# Nanobody design review: a Prevotellaceae lumazine-binding protein

The starting design is a 119-residue nanobody that grips its target, a lumazine-binding protein from Prevotellaceae, mainly through CDR3. All structures here are computed, and every effect on binding comes from a model's assessment of the interface rather than from measurement.

Target: MKKFLFFMILSIGLVFASCKKETPDPGYFAGIAAKGYYDLLLEGKYNDFVAGYNQPNRIPKGYHEQLLLNARMFMEQQQEEHKGLAGIHVLHAKADTARHVADVFLQMVYGDSTKEQVVVPMVLVHGDWKMR

Starting design: QVQLQESGGGLVQAGGSLRLSCAASGTIVSKYIMGWYRQAPGKQREWVAGIYSNGRTNYADFVKGRFTISRDNAKNTVFLQMNSLKPEDTAVYYCNRESLLIGVTIEPWGKGTQVTVSS

Predicted complex (target, then binder):
Amino acid sequence: MKKFLFFMILSIGLVFASCKKETPDPGYFAGIAAKGYYDLLLEGKYNDFVAGYNQPNRIPKGYHEQLLLNARMFMEQQQEEHKGLAGIHVLHAKADTARHVADVFLQMVYGDSTKEQVVVPMVLVHGDWKMR
Amino acid sequence: QVQLQESGGGLVQAGGSLRLSCAASGTIVSKYIMGWYRQAPGKQREWVAGIYSNGRTNYADFVKGRFTISRDNAKNTVFLQMNSLKPEDTAVYYCNRESLLIGVTIEPWGKGTQVTVSS
Repeated sequence: MKKFLFFMILSIGLVFASCKKETPDPGYFAGIAAKGYYDLLLEGKYNDFVAGYNQPNRIPKGYHEQLLLNARMFMEQQQEEHKGLAGIHVLHAKADTARHVADVFLQMVYGDSTKEQVVVPMVLVHGDWKMR
Repeated sequence: QVQLQESGGGLVQAGGSLRLSCAASGTIVSKYIMGWYRQAPGKQREWVAGIYSNGRTNYADFVKGRFTISRDNAKNTVFLQMNSLKPEDTAVYYCNRESLLIGVTIEPWGKGTQVTVSS
């Protein structure tokens, strides 16, 4: 009885382990974070977007304002050149778990239906993926 | 469609010089931040130098005044003058258009140009 129940539990555990093989690639959460930040950019929430950058304690005055300006200028550039940014899709991420970094590959979809693949470097800081 | 063609690499002795060229089509190099990058086998690609639309330049610390980025707007071409070359400068060198969004690079990359510095 006890040995038979143990064998049954092991068999169930193997089935659950097989289901766990559907877990995402290394860097999956970096991909989710990068898309989340870029969706904020798409929505024009520039302060929330730049808050996603890893910012050390000693940043120069005006650095935050430069990040905001760069985000606005980027969106203005895409409006001028491509009729705006229409969508963001994660293609994949290449994680280096030993260094706590990842490169997230995003597909930018523009209003003129053109597409562009960009690479967003990410760092894991206290359990949160940040742009770097 | 943007195309970037790197050239000017080769084999050179340590202490020597090379001038890399990046001919662009489908874009105007003076309108964007243009950058040089390098990648040694088995290593991550690293930024080397950038030139802004207004002509300002910026360099990675490891070049220490040895490299100069420039452009010729009439030829739609970006250059990297590489002086005082060291064996650790051996890599494939790429140019690319830099994003206004800090840290972001644009895919795909060109084939690059091989630079090999012998001791």

Numbering runs sequentially along each chain, not by an antibody scheme, and substitutions are always in the binder. Binder residues 100–102 lie against the target's helices, with L101 among target Y38, L41, F49, A71 and F74. Binder residues 104–107 run alongside a target strand, E116–V119. Binder R97 forms a salt bridge with target E116, and Y32 in CDR1 meets target Q77 and E81.

## Trial 1

L100I, L101I, I102L and T105I alter CDR3. The original residues touch, respectively, target M73 and F74, the cluster around F49, L67, and the V119 backbone.

Incorporating them is predicted to reduce affinity sharply, leaving no reliable pose. Three merely exchange leucine and isoleucine, so side-chain shape may matter here, though T105I could also be responsible.

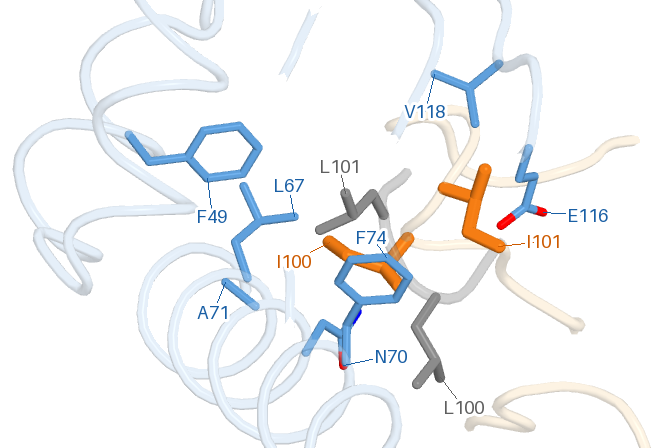
L101I and L100I near target F49, A71 and F74, with old side chains gray, new ones orange and target residues blue. Here and below, any dashes link polar atoms that lie close in one sampled model; the text goes by what most predictions agree on, which may be fewer bonds.

## Trial 2

I33R changes a residue with no lasting target contact, L100F one resting on target M73 and F74, and I102P one against target L67.

This set is expected to raise affinity and becomes the current lead. F100 additionally reaches target Q77, while P102 keeps the L67 contact and a backbone hydrogen bond to target Y53. R33 makes no steady contact. The ring's wider coverage of the helix is a plausible, unisolated cause.

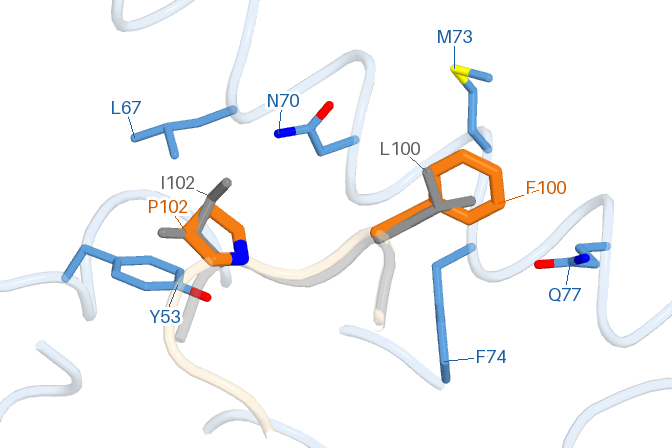
L100F and I102P with target Y53, L67, M73, F74 and Q77.

## Trial 3

R97G, S99L and L101A replace the salt-bridge partner of target E116, a serine grazing target F74, and the leucine in the hydrophobic cluster.

Carrying these, the binder is probably far weaker than the current lead, and the model cannot place it confidently. Losing either the charge pair or the leucine's bulk could explain this, as could crowding at 99.

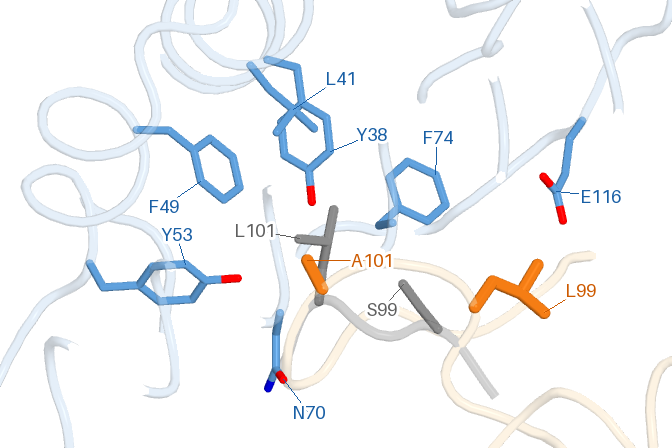
L101A and S99L with target Y38, F49, F74 and E116.

## Trial 4

K31R, S99L and T105W come next. K31 contacts target Q77 and E81, S99 skims target F74, and T105 pairs its backbone with target V119.

The predicted affinity trails the current lead's by a wide margin, with no dependable pose. K31R preserves the charge, so added bulk at 99 or 105 seems the likelier problem.

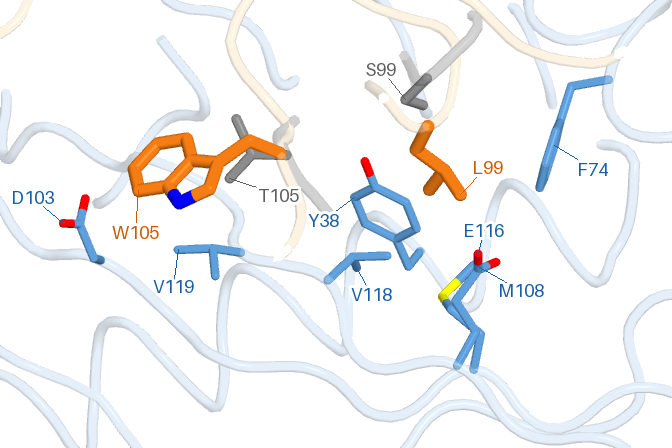
T105W and S99L with target F74, V118 and V119.

## Trial 5

F100L shrinks the residue on target M73, F74 and Q77, L101E puts an acid in the hydrophobic cluster, and G103F enlarges a glycine just brushing target V119 and P121.

Incorporating these is predicted to cut affinity severely, and the pose becomes uncertain. The starting design accommodates L100, so suspicion falls on burying a charge at 101 or replacing the flexible glycine.

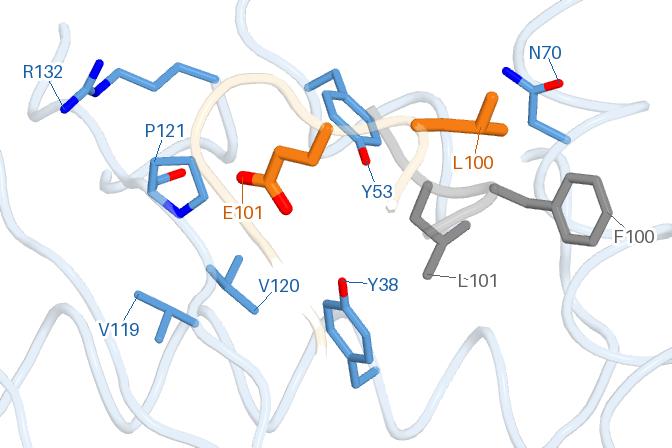
L101E and F100L, laid onto the earlier design's pose, with target Y38, Y53, N70 and P121.

## Trial 6

E107L stands alone. The glutamate lies on target F105, Q117 and V119 and shares a backbone hydrogen bond with Q117.

E107L is expected to raise affinity and joins the current lead. Leucine keeps the same partners and backbone bond. It probably suits the nonpolar surface of target F105 and V119 better than a carboxylate, which is costly to strip of water.

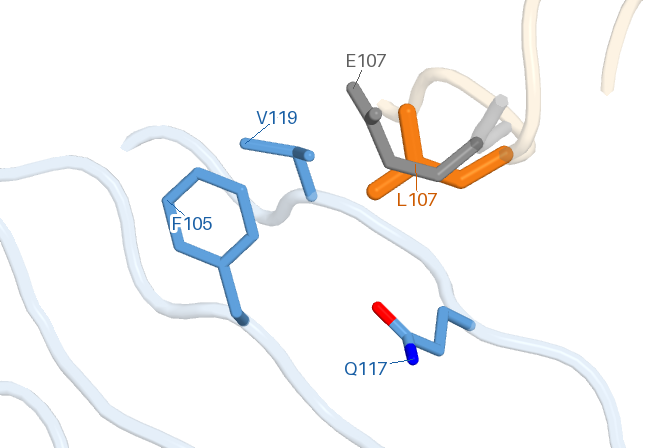
E107L with target F105, Q117 and V119.

## Trial 7

L107D places a short acid where leucine covers target F105, Q117 and V119.

Carrying L107D, the binder is probably weaker than the current lead. Aspartate keeps those contacts and adds a hydrogen bond to Q117, while binder F100 gains packing against target N70. The additions apparently cannot repay the cost of a charge on this nonpolar patch.

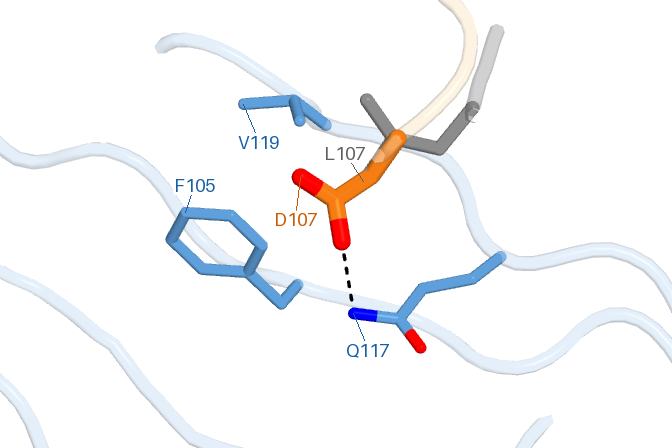
L107D with target F105, Q117 and V119.

## Trial 8

P102I restores the original residue where proline touches target Y53 and L67.

The predicted affinity roughly equals that of the current lead, which keeps proline. Isoleucine makes the same contacts, including the backbone bond to Y53. Either nonpolar residue seems adequate, suggesting that proline contributed little in trial 2.

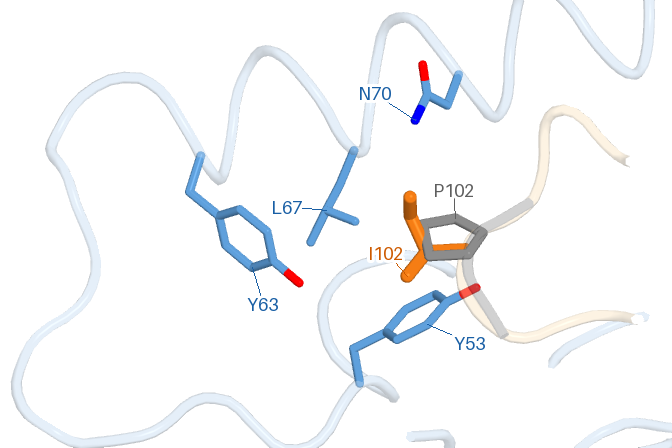
P102I with target Y53, Y63, L67 and N70.

## Trial 9

I28T and V29I in CDR1 accompany G55D and R56N in CDR2. None of the old residues touches the target consistently.

Incorporating the four is predicted to boost affinity, and all enter the current lead. The new residues make no steady contact either, so the contacts do not explain the gain.

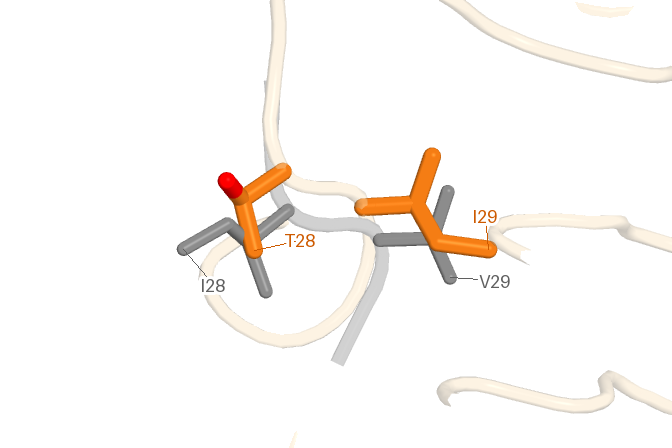
I28T and V29I, with no target residue close enough to be drawn.

## Trial 10

L101K, V104I and L107R change residues lying, respectively, on target Y38, F49 and F74, on V118, and on F105, Q117 and V119.

These are expected to lower affinity greatly, and no convincing pose emerges. Two positive charges at largely nonpolar sites are a likelier cause than the extra carbon at 104.

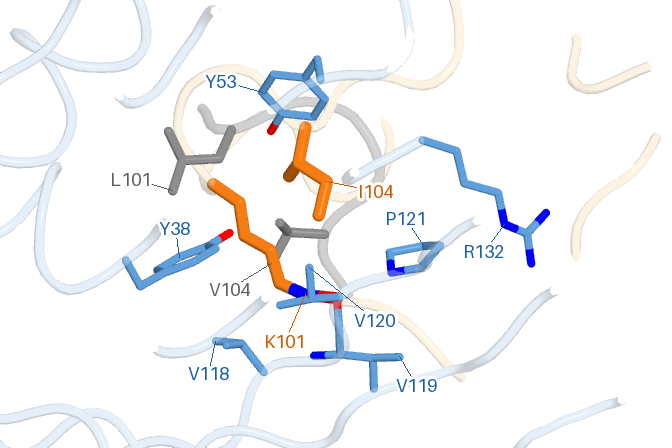
L101K and V104I with target Y38, Y53, V118 and V119.

## Trial 11

This trial combines Y32K, R33I, F100L and L107G. Y32 rests on target Q77, R33 has no regular partner, F100 covers target M73, F74 and Q77, and L107 sits on the target's strands.

Carrying these, the binder is probably much weaker than the current lead. K32 loses Q77, and G107 keeps only its backbone bond. L100 retains its partners, and I33 has none. Lost packing at 32 and 107 is the most evident explanation.

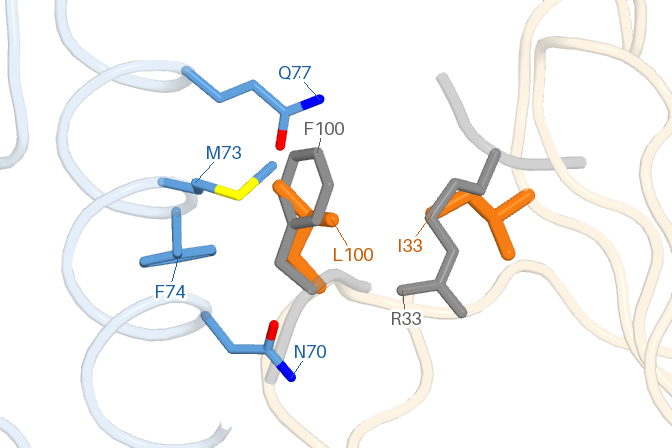
F100L and R33I with target N70, M73, F74 and Q77.

## Trial 12

K31S, S99G, L101P and I106L replace residues touching, in order, target Q77 and E81, the edge of F74, the hydrophobic cluster, and E116.

The predicted affinity falls far short of the current lead's, without a trustworthy pose. Proline at 101 may both underfill the site and distort the loop, although the other substitutions could contribute.

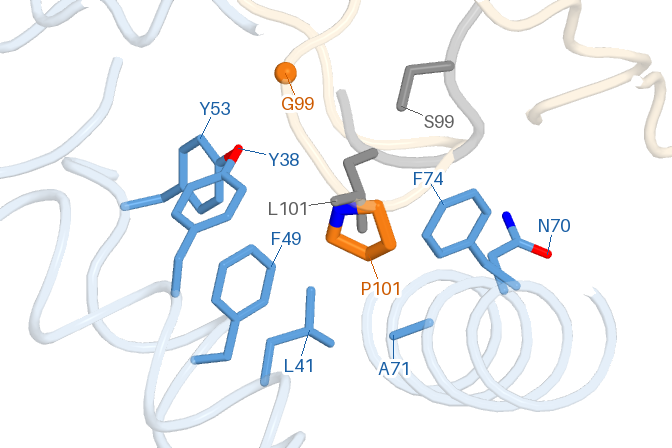
L101P and S99G with target Y38, L41, F49 and F74.

## Trial 13

P102E, V104F and I106T alter the residues on target Y53 and L67, on V118, and on E116, respectively.

Incorporating them is predicted to reduce affinity steeply, and the binder finds no well-defined position. An acid beside L67 is one suspect, and reshaping two residues along the strand is another.

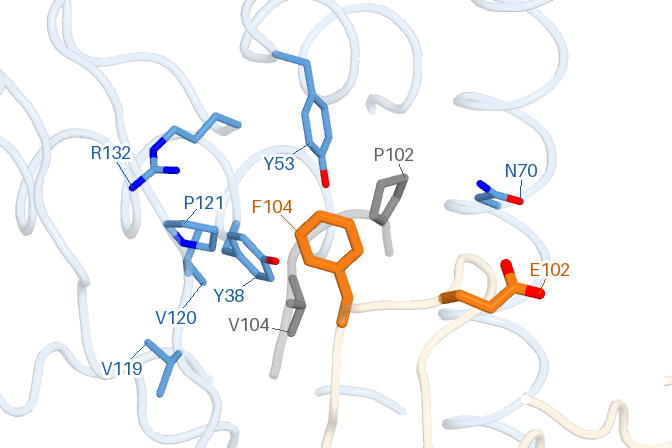
V104F and P102E, laid onto the earlier design's pose, with target Y38, Y53 and V119.

## Trial 14

N54P and T57I change CDR2 residues without steady target contacts. F100W enlarges the ring on target M73, F74 and Q77.

The trio is expected to raise affinity and is carried into the current lead. W100 keeps those partners and recovers a backbone hydrogen bond to target N70 seen in earlier designs. The broader ring may cover the helix better, though indirect help from P54 and I57, still without contacts, is possible.

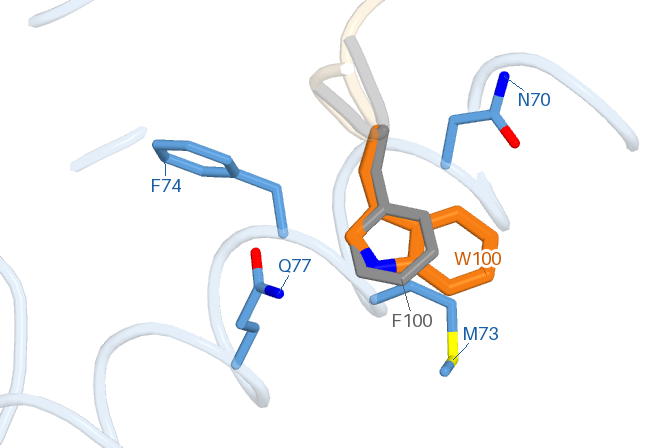
F100W with target N70, M73, F74 and Q77.

## Trial 15

K31Y, W100N, V104Y and I106N are tried together. K31 forms a salt bridge with target E81, W100 covers target M73, F74 and Q77, and V104 and I106 touch target V118 and E116, respectively.

Carrying these, the binder is probably weaker than the current lead. The salt bridge disappears, N100 contacts only target N70, and N106 merely grazes the strand. Y104 gains target Y38 and F74, and binder Y32, T105 and L107 add packing, but this apparently does not offset the losses.

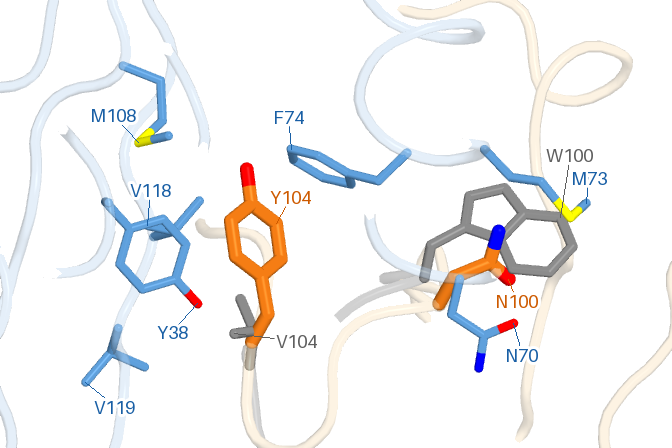
V104Y and W100N with target Y38, N70, M73, F74 and V118.

## Trial 16

S99N, P102A and L107Y replace the serine skimming target F74, the proline on target Y53 and L67, and the leucine on target F105, Q117 and V119.

The predicted affinity is far below the current lead's. N99 packs against F74 and Y107 keeps leucine's partners, but A102 loses L67. Binder K31 and I106 also lose packing on target E81 and E116, suggesting a looser overall fit that cannot be pinned on one substitution.

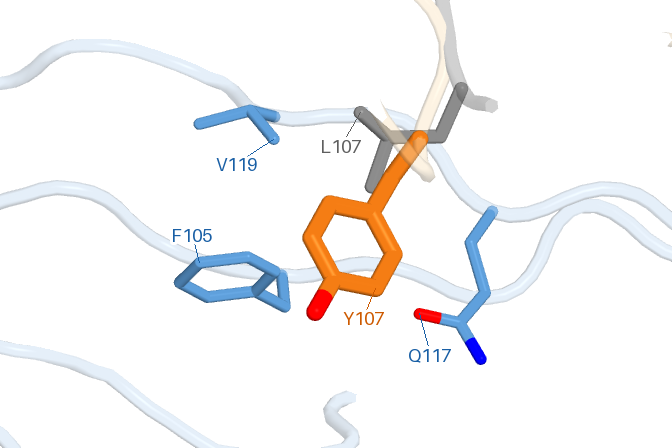
L107Y with target F105, Q117 and V119.

## The resulting design

The best design is that of trial 14, predicted to bind far better than the start, with a confidently modelled interface. Relative to the start, it carries I28T, V29I, I33R, N54P, G55D, R56N, T57I, L100W, I102P and E107L.

Final design: QVQLQESGGGLVQAGGSLRLSCAASGTTISKYRMGWYRQAPGKQREWVAGIYSPDNINYADFVKGRFTISRDNAKNTVFLQMNSLKPEDTAVYYCNRESWLPGVTILPWGKGTQVTVSS

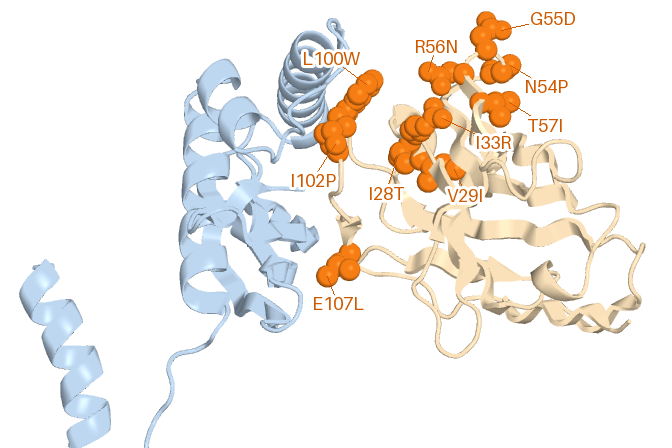
The whole final complex, with the target pale blue, the binder pale orange and side chains that differ from the start as orange spheres.

## What this target wants

The predictions favor a hydrophobic CDR3 spanning the target's helices and strand. Binder position 100 appears to prefer a large aromatic over target M73, F74 and Q77. Position 101 is best left as leucine among target Y38, F49, A71 and F74: every variant replacing it lacks a confident pose, though each carries other substitutions. Position 102 accepts proline or isoleucine against target Y53 and L67.

Along the strand, the favored design keeps V104 and I106, with backbone bonds from 105 and 107 to target V119 and Q117. The clearest isolated preference is for leucine over an acid at 107. Around this core, binder K31 and R97 pair with target E81 and E116, and Y32 rests on target Q77.

The predictions disfavor acids at 107 and, less certainly, charges at 101 or 102, truncated packing residues, and added bulk at 99, 103 or 105. An extra hydrogen bond or contact does not by itself make a better predicted binder.